# Side-chain chemistry at the interface of a minibinder and a Campylobacter methyltransferase

A binder for this site on a Campylobacter methyltransferase must cover aromatic and aliphatic side chains while accommodating the amides and charges beside them. Burying nonpolar surface is generally favorable, but taking water from a polar group is costly unless it finds a new partner. The design considered here is a 64-residue minibinder. All structures and effects below come from computation, not measurement.

Target sequence: MKSNLTTVISSGKFRGKKLFLPSLNTTRSTKSIVKESFFNTVRQDIVSKVFIEVFGGSALMAAEALSNYAAKAYAIELDKDSYKFTKKNIDNLSDQNIFAFNADTFKITPQIVNENENIVLYIDPPFDIRDGFGGIYERVWDMIHTLDKSKIFLIVLEHISTYNSPDNRAGFFKFKSRKFGKTTLSYYKQH

Starting binder sequence: MTREEKIKIAAKAAATISKILGTDDPKELMDQAQDQIPLLRGLPEEDLLEAVRLAKEEIEREKQ

Folding the sequences together gives this model.
Amino acid sequence: MKSNLTTVISSGKFRGKKLFLPSLNTTRSTKSIVKESFFNTVRQDIVSKVFIEVFGGSALMAAEALSNYAAKAYAIELDKDSYKFTKKNIDNLSDQNIFAFNADTFKITPQIVNENENIVLYIDPPFDIRDGFGGIYERVWDMIHTLDKSKIFLIVLEHISTYNSPDNRAGFFKFKSRKFGKTTLSYYKQH
Amino acid sequence: MTREEKIKIAAKAAATISKILGTDDPKELMDQAQDQIPLLRGLPEEDLLEAVRLAKEEIEREKQ
């Protein structure tokens, strides 16, 4: 695995630790801005929570959450090539409270939720414009509908800005949205 | 880090993995614990088996 693209954990107990990114990087500066905005929003709320990064890629958000004192973190990545970055980055933390799974995200995420409480669920699905908004985002919402809502403190969906994320769905309502050019974070909590 | 501390870490990891993956196969749990947590990758098999026993006890206590 060879990649010259890196970022760093920006705060907390692993501040300064290098993370390796996939070579496709239209997103390095955008990812830094998105990460900064997210963690500025959830700064105190992340402490002692269980953080689950669905479609984990480099595990950037999971690693940052653990660094900022989440009790436990999970990164799930279906794509074997992307998972190599997930696994490398998590192994380099050498921490007992972060787990990585190369698995079908739609099958394993409910199992992780079922075994945990006080969950922050961060979802950044790959989007192919040719599939439209009825593809991956619908599958994501179908999965969310299966979850035990009482276990979930927060859902954050990172999505393409042209996707009109629902105001209410699956027992969750959108209470905050932040746009970063072509990428938007939509924040959901149970009613 | 002491041997006993590593066994406790391995037991917690094995319990977590067992519940998430739905498996109680000792070999799979030992392999997964070492894969997930690099500091366990030098732990002898007998210590990993003890960790699996402790993990099963923890899971059983949670059912009661």

The target presents Tyr74, Phe99 and Phe101 on strands, Ile108, Gln111, Ile112 and Glu115 on a neighboring helix, Gln96 and Asn97 on a loop, and Lys87 and Asp91 on another helix. Each trial alters the current lead, initially the starting design, and is compared with it.

## The first helix and its surroundings

Trial 1 changes isoleucine 9 to methionine in the binder's first helix, and predicted affinity is lower. Both side chains rest against the target's Gln96, so the contacts do not explain the difference. A flexible methionine may cost more to hold in place than a branched isoleucine, which is retained.

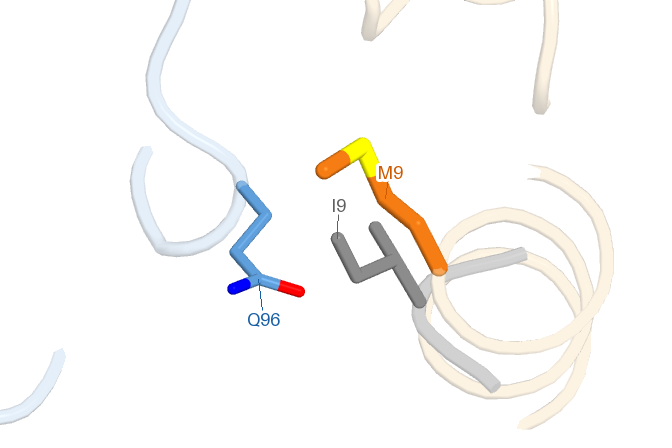
Isoleucine 9 to methionine beside the target's Gln96, with the old side chain in gray, the new one in orange and target residues in blue. These views use one predicted model apiece and draw its polar contacts as dashes; the text goes by what most predictions agree on, which may be fewer bonds.

Trial 2 combines isoleucine 20 to leucine, in the first helix, with aspartate 35 to glutamate, in the second. The variant is less likely to bind, by the model. Ile20 nestles among the target's Tyr74, Phe101, Ile108, Ile112 and Glu115; leucine loses Tyr74 and Ile108 while gaining Gln111, and the binder's Leu21 leaves Phe101. Glu35 keeps a backbone hydrogen bond to the target's Lys87 but trades a salt bridge with it for simple packing. Either replacement could be responsible, and neither is kept.

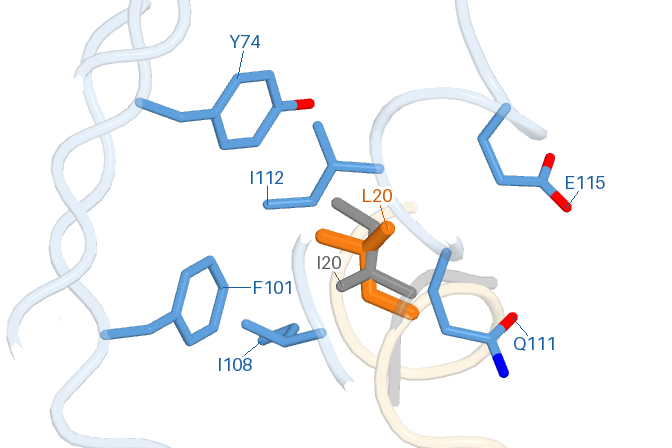
Isoleucine 20 to leucine among the target's Tyr74, Phe101, Ile108, Gln111, Ile112 and Glu115.

In trial 3, glycine 22 to arginine, in the loop after the first helix, is expected to enhance affinity. Glycine has no lasting contact, whereas arginine lies against the target's Gln111, and the backbone of the binder's Ile20 gains a hydrogen bond to that same residue. The long side chain plausibly extends the interface and settles the end of the helix. This variant becomes the current lead.

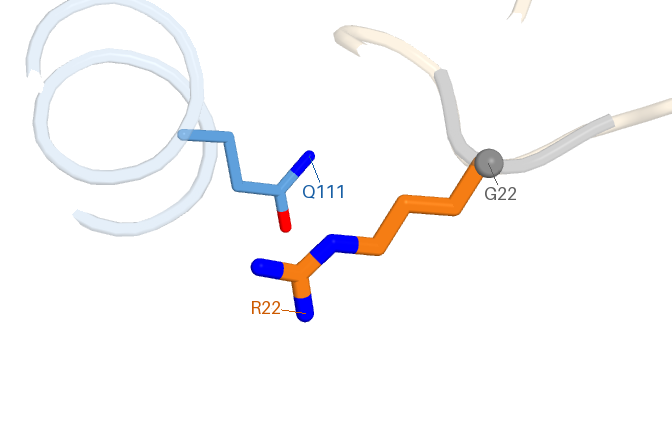
Glycine 22 to arginine next to the target's Gln111.

## The second helix and the loop that follows

Trial 4 pairs aspartate 35 to threonine with proline 38 to threonine, and predicted affinity falls. Thr35 preserves the backbone hydrogen bond to the target's Lys87 but cannot form a salt bridge. In the loop, Thr38 meets the target's Asp91 as proline does. The lost negative charge or the lost rigidity of proline could account for the result, and the pair is set aside.

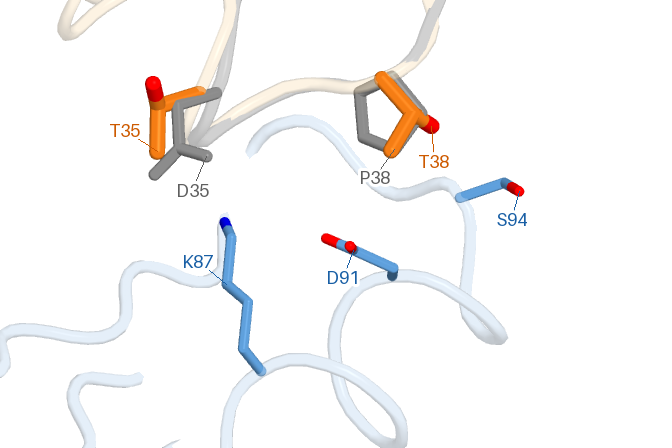
Aspartate 35 to threonine and proline 38 to threonine near the target's Lys87, Asp91 and Ser94.

Trial 5, isoleucine 37 to alanine in the same loop, leaves the design much less likely to bind, by the model. Isoleucine leans on the target's Gln96, while alanine makes no persistent contact. Even a polar residue offers methylene groups to pack against, and a lone methyl group appears too short to reach them. Ile37 stays.

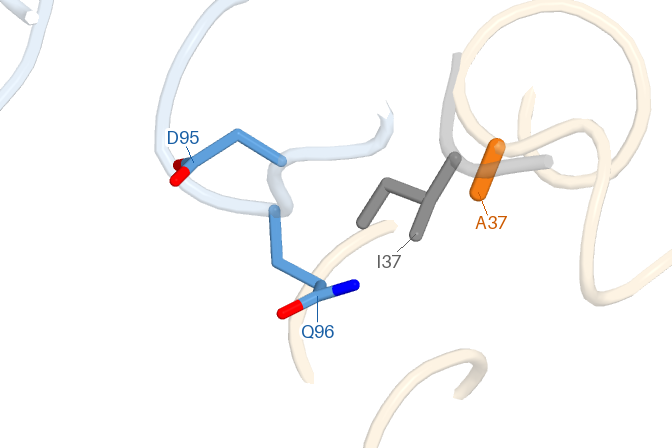
Isoleucine 37 to alanine beside the target's Asp95 and Gln96.

## The first helix along the target's strands and loop

With threonine 16 to isoleucine in trial 6, predicted affinity is higher. Threonine touches the target's Phe99, and isoleucine reaches Tyr74 as well. The replacement preserves branching at the beta carbon while exchanging a hydroxyl for hydrocarbon, which probably suits these aromatic rings better. Ile16 joins Arg22 in the current lead.

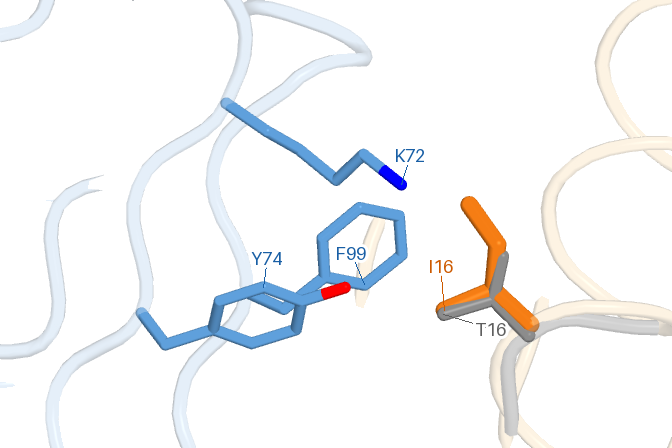
Threonine 16 to isoleucine near the target's Lys72, Tyr74 and Phe99.

Trial 7 changes isoleucine 9 to valine, and predicted affinity is essentially unchanged. Valine still meets the target's Gln96. Taken with the methionine result, this suggests that a compact, branched shape matters more here than length. The current lead keeps isoleucine.

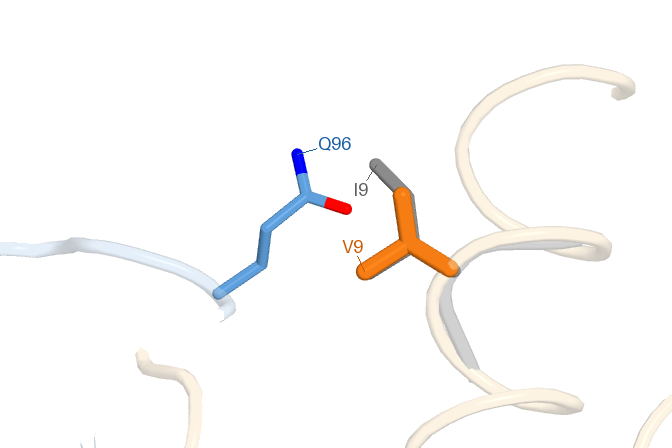
Isoleucine 9 to valine beside the target's Gln96.

Trial 8 introduces lysine 12 to arginine together with proline 26 to asparagine, a combination expected to enhance affinity. Lys12 has no stable partner, but the guanidinium of Arg12 offers several donors, and the residue hydrogen bonds to the target's Asn97 and the backbone of Gln96. Position 26, in the second helix, stays clear of the target in both forms. The new bonds are an attractive explanation, although an effect of Asn26 on the fold cannot be excluded. Both replacements are carried forward.

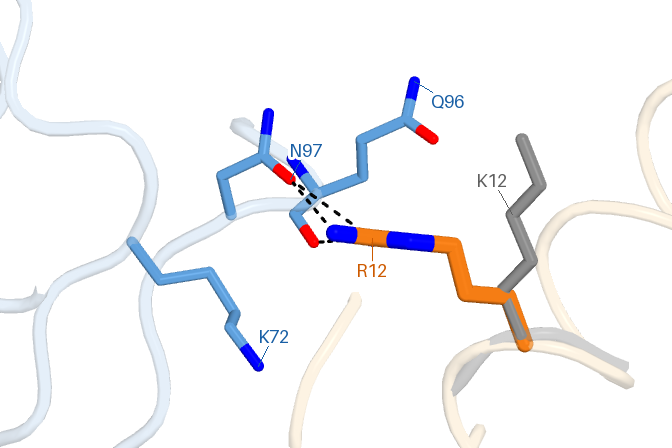
Lysine 12 to arginine near the target's Lys72, Gln96 and Asn97.

In trial 9, isoleucine 16 to tyrosine is expected to reduce affinity sharply. In the current lead, Ile16 rests on the target's Phe99, its Tyr74 contact no longer evident. The tyrosine variant cannot be placed reliably on the target, so its contacts are unknown. A space that accepts threonine and isoleucine may be too tight for a phenol ring, and Ile16 remains.

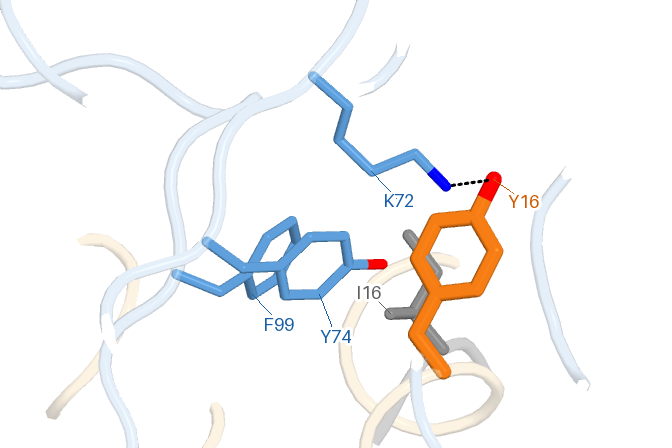
Isoleucine 16 to tyrosine near the target's Lys72, Tyr74 and Phe99.

## The charged edge and the nonpolar center

Trial 10 changes arginine 41 to phenylalanine, in the loop beyond the second helix, and predicted affinity is far lower. Arginine forms a salt bridge with the target's Asp91 while lying near the like charge of Lys87. With phenylalanine, no trustworthy arrangement of the complex emerges. A rigid, nonpolar ring may be poorly suited to this charged edge, and it is not adopted.

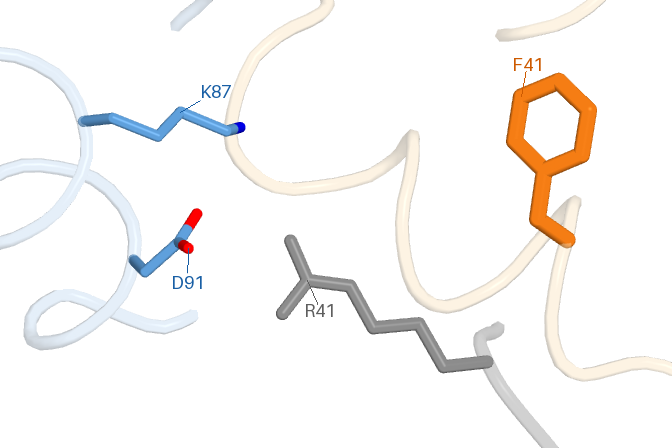
Arginine 41 to phenylalanine, overlaid on the earlier design's pose, near the target's Lys87 and Asp91.

Alanine 13 to aspartate, in the first helix, is trial 11, and by the model this variant is far less likely to bind. Alanine only grazes the target's Phe99, whereas aspartate presses against it. The binder's Arg12 also gains packing with the target's Gln96, and Leu21 with Ile108. These additions are presumably outweighed by the cost of drawing a carboxylate out of water and onto an aromatic ring. Alanine is retained.

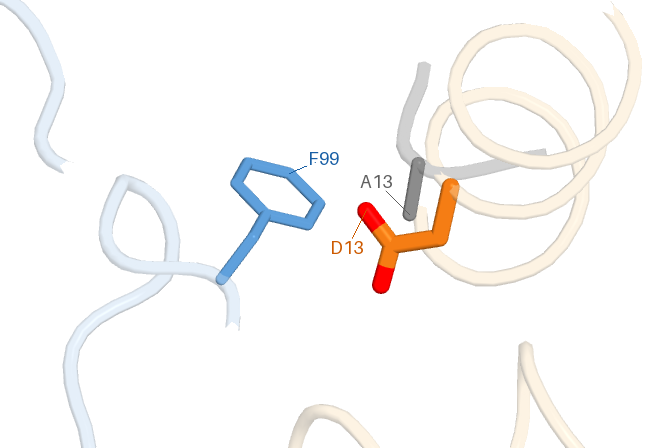
Alanine 13 to aspartate beside the target's Phe99.

Trial 12 joins isoleucine 20 to phenylalanine with arginine 22 to leucine, and the pair is expected to reduce affinity greatly. The original residues engage the target's nonpolar cluster and Gln111, but the variant's position on the target is too uncertain to describe. The ring may crowd the cluster, or leucine may be a poor partner for the amide. The two effects cannot be separated, and both replacements are dropped.

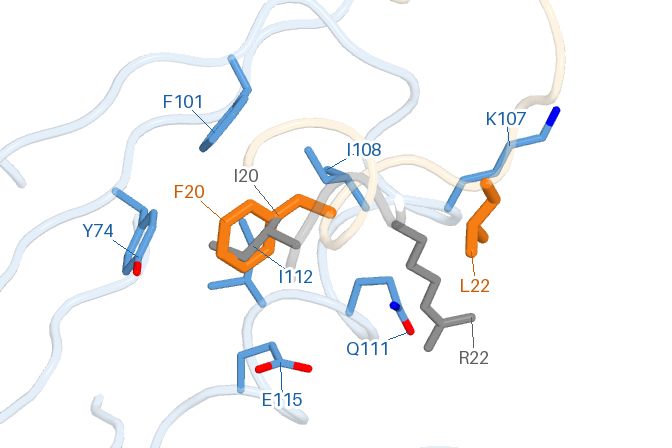
Isoleucine 20 to phenylalanine and arginine 22 to leucine near the target's Tyr74, Phe101, Ile108, Gln111, Ile112 and Glu115.

## The polar rim and adjoining contacts

For trial 13, arginine 12 to phenylalanine, predicted affinity drops steeply. The hydrogen bonds to the target's Gln96 and Asn97 vanish, and the ring merely brushes those residues and Phe99. This supports a role for polar donors here, though the ring may carry its own penalty, since the earlier lysine also lacked these bonds. Arg12 is kept.

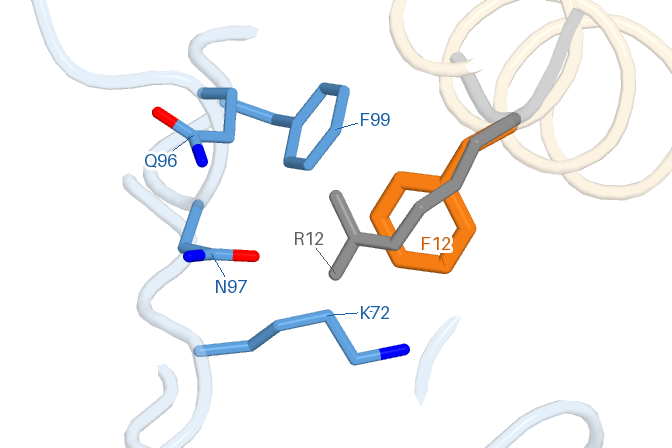
Arginine 12 to phenylalanine near the target's Lys72, Gln96, Asn97 and Phe99.

Trial 14 changes arginine 41 to lysine, leaving the design about as likely to bind, by the model. Lysine holds no regular contact, giving up both the salt bridge to the target's Asp91 and the close approach to Lys87, losses that may offset each other. The phenylalanine result therefore seems to reflect the ring or the missing charge more than the bridge itself. Arginine stays.

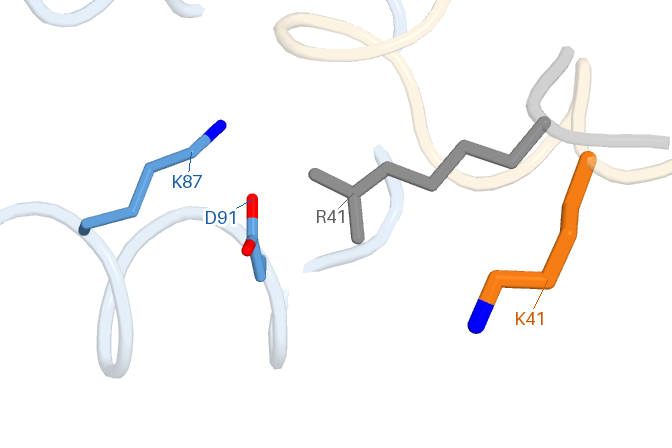
Arginine 41 to lysine near the target's Lys87 and Asp91.

In trial 15, isoleucine 20 to lysine makes predicted affinity much lower. The close packing of Ile20 gives way to a complex with no dependable geometry. Although the target's Glu115 is nearby, the surroundings are largely nonpolar, and burying an ammonium group there is probably expensive. The current lead is unaltered.

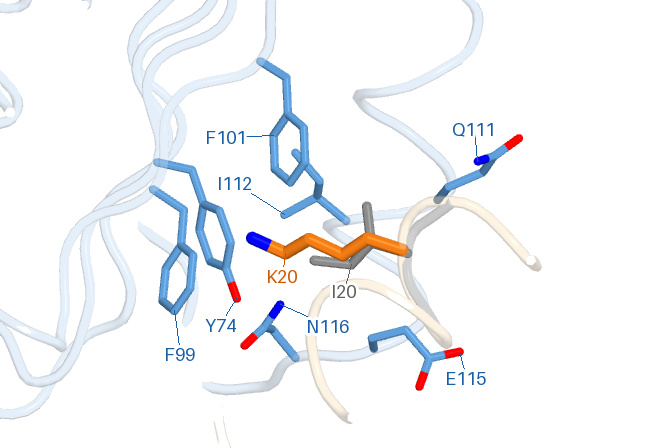
Isoleucine 20 to lysine, overlaid on the earlier design's pose, among the target's Tyr74, Phe99, Phe101, Gln111, Ile112 and Glu115.

Trial 16 makes the replacement of aspartate 35 to glutamate alone, which is expected to have little effect on affinity. The backbone hydrogen bond to the target's Lys87 persists, and packing again takes the place of the salt bridge. This points to Leu20 as the likelier cause of the decline in trial 2, although the lead has changed since then. Asp35 remains.

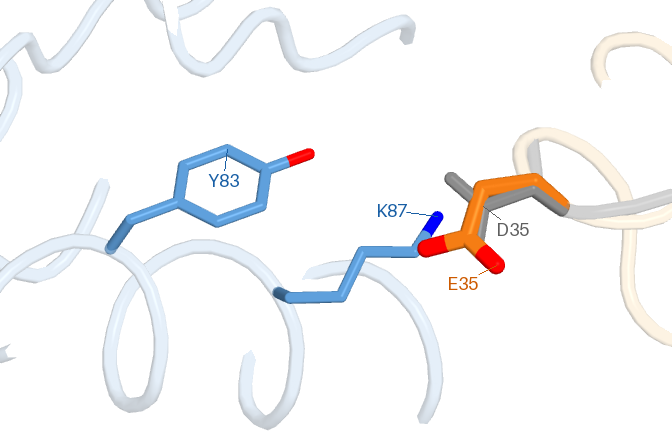
Aspartate 35 to glutamate near the target's Tyr83 and Lys87.

Trial 17 combines arginine 22 to aspartate with glutamine 36 to serine, in the second helix, and predicted affinity is lower. Ser36 preserves glutamine's packing on the target's Phe99 and its hydrogen bond to the Ala100 backbone, adding a bond between the two backbones. The binder's Ala13 and Gln32 gain packing on Phe99 and Phe101, respectively. Asp22, however, loses the target's Gln111, the binder's Ile20 trades its hydrogen bond to Gln111 for packing, and both Ile20 and Leu21 leave Phe101. Loosening around position 22 is a plausible cause, but neither replacement is isolated, and neither is kept.

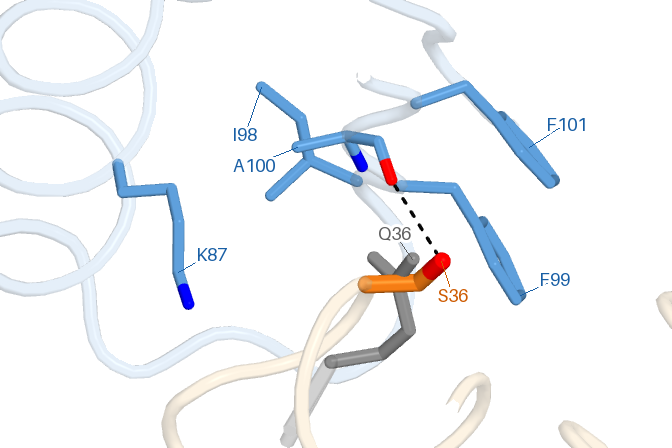
Glutamine 36 to serine near the target's Lys87, Ile98, Phe99, Ala100 and Phe101.

## The assembled interface

The best design overall is that of trial 8, carrying Arg12, Ile16, Arg22 and Asn26. Its predicted affinity is far higher than that of the starting design, and its interface is modelled with confidence.

Final binder sequence: MTREEKIKIAARAAAIISKILRTDDNKELMDQAQDQIPLLRGLPEEDLLEAVRLAKEEIEREKQ

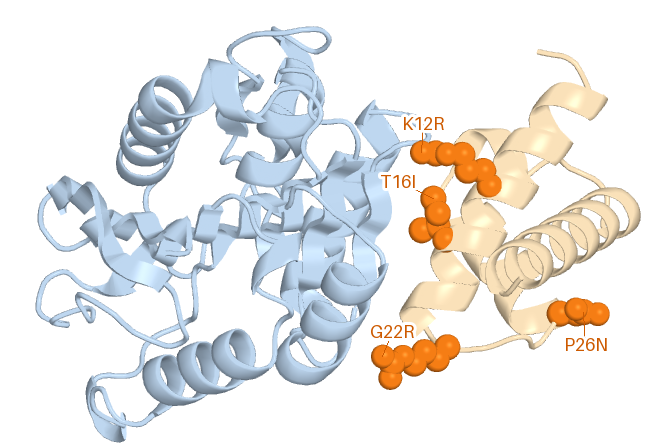
The whole final complex, with the target in pale blue, the binder in pale orange and side chains that differ from the start as orange spheres.

The predictions favor a center of branched aliphatic side chains: Ile20 in the target's cluster of Tyr74, Phe101, Ile108 and Ile112, and Ile16 on Phe99. Against the target's Gln96, they favor isoleucine or valine over methionine at binder position 9, and isoleucine over alanine at 37. The binder's Leu21 on Phe101 and Gln36 at Phe99 and Ala100 add to the surface, although neither is varied alone.

At the rim, they favor arginine at binder position 12, for hydrogen bonds to the target's Gln96 and Asn97, and at 22, to cover Gln111. Near the target's Lys87 and Asp91, either acidic residue serves at binder position 35 and either arginine or lysine at 41, with neither salt bridge appearing essential. The predictions disfavor charge against the nonpolar center, as with Asp13 or Lys20, and aromatic rings at binder positions 12, 16 and 41, and possibly at 20.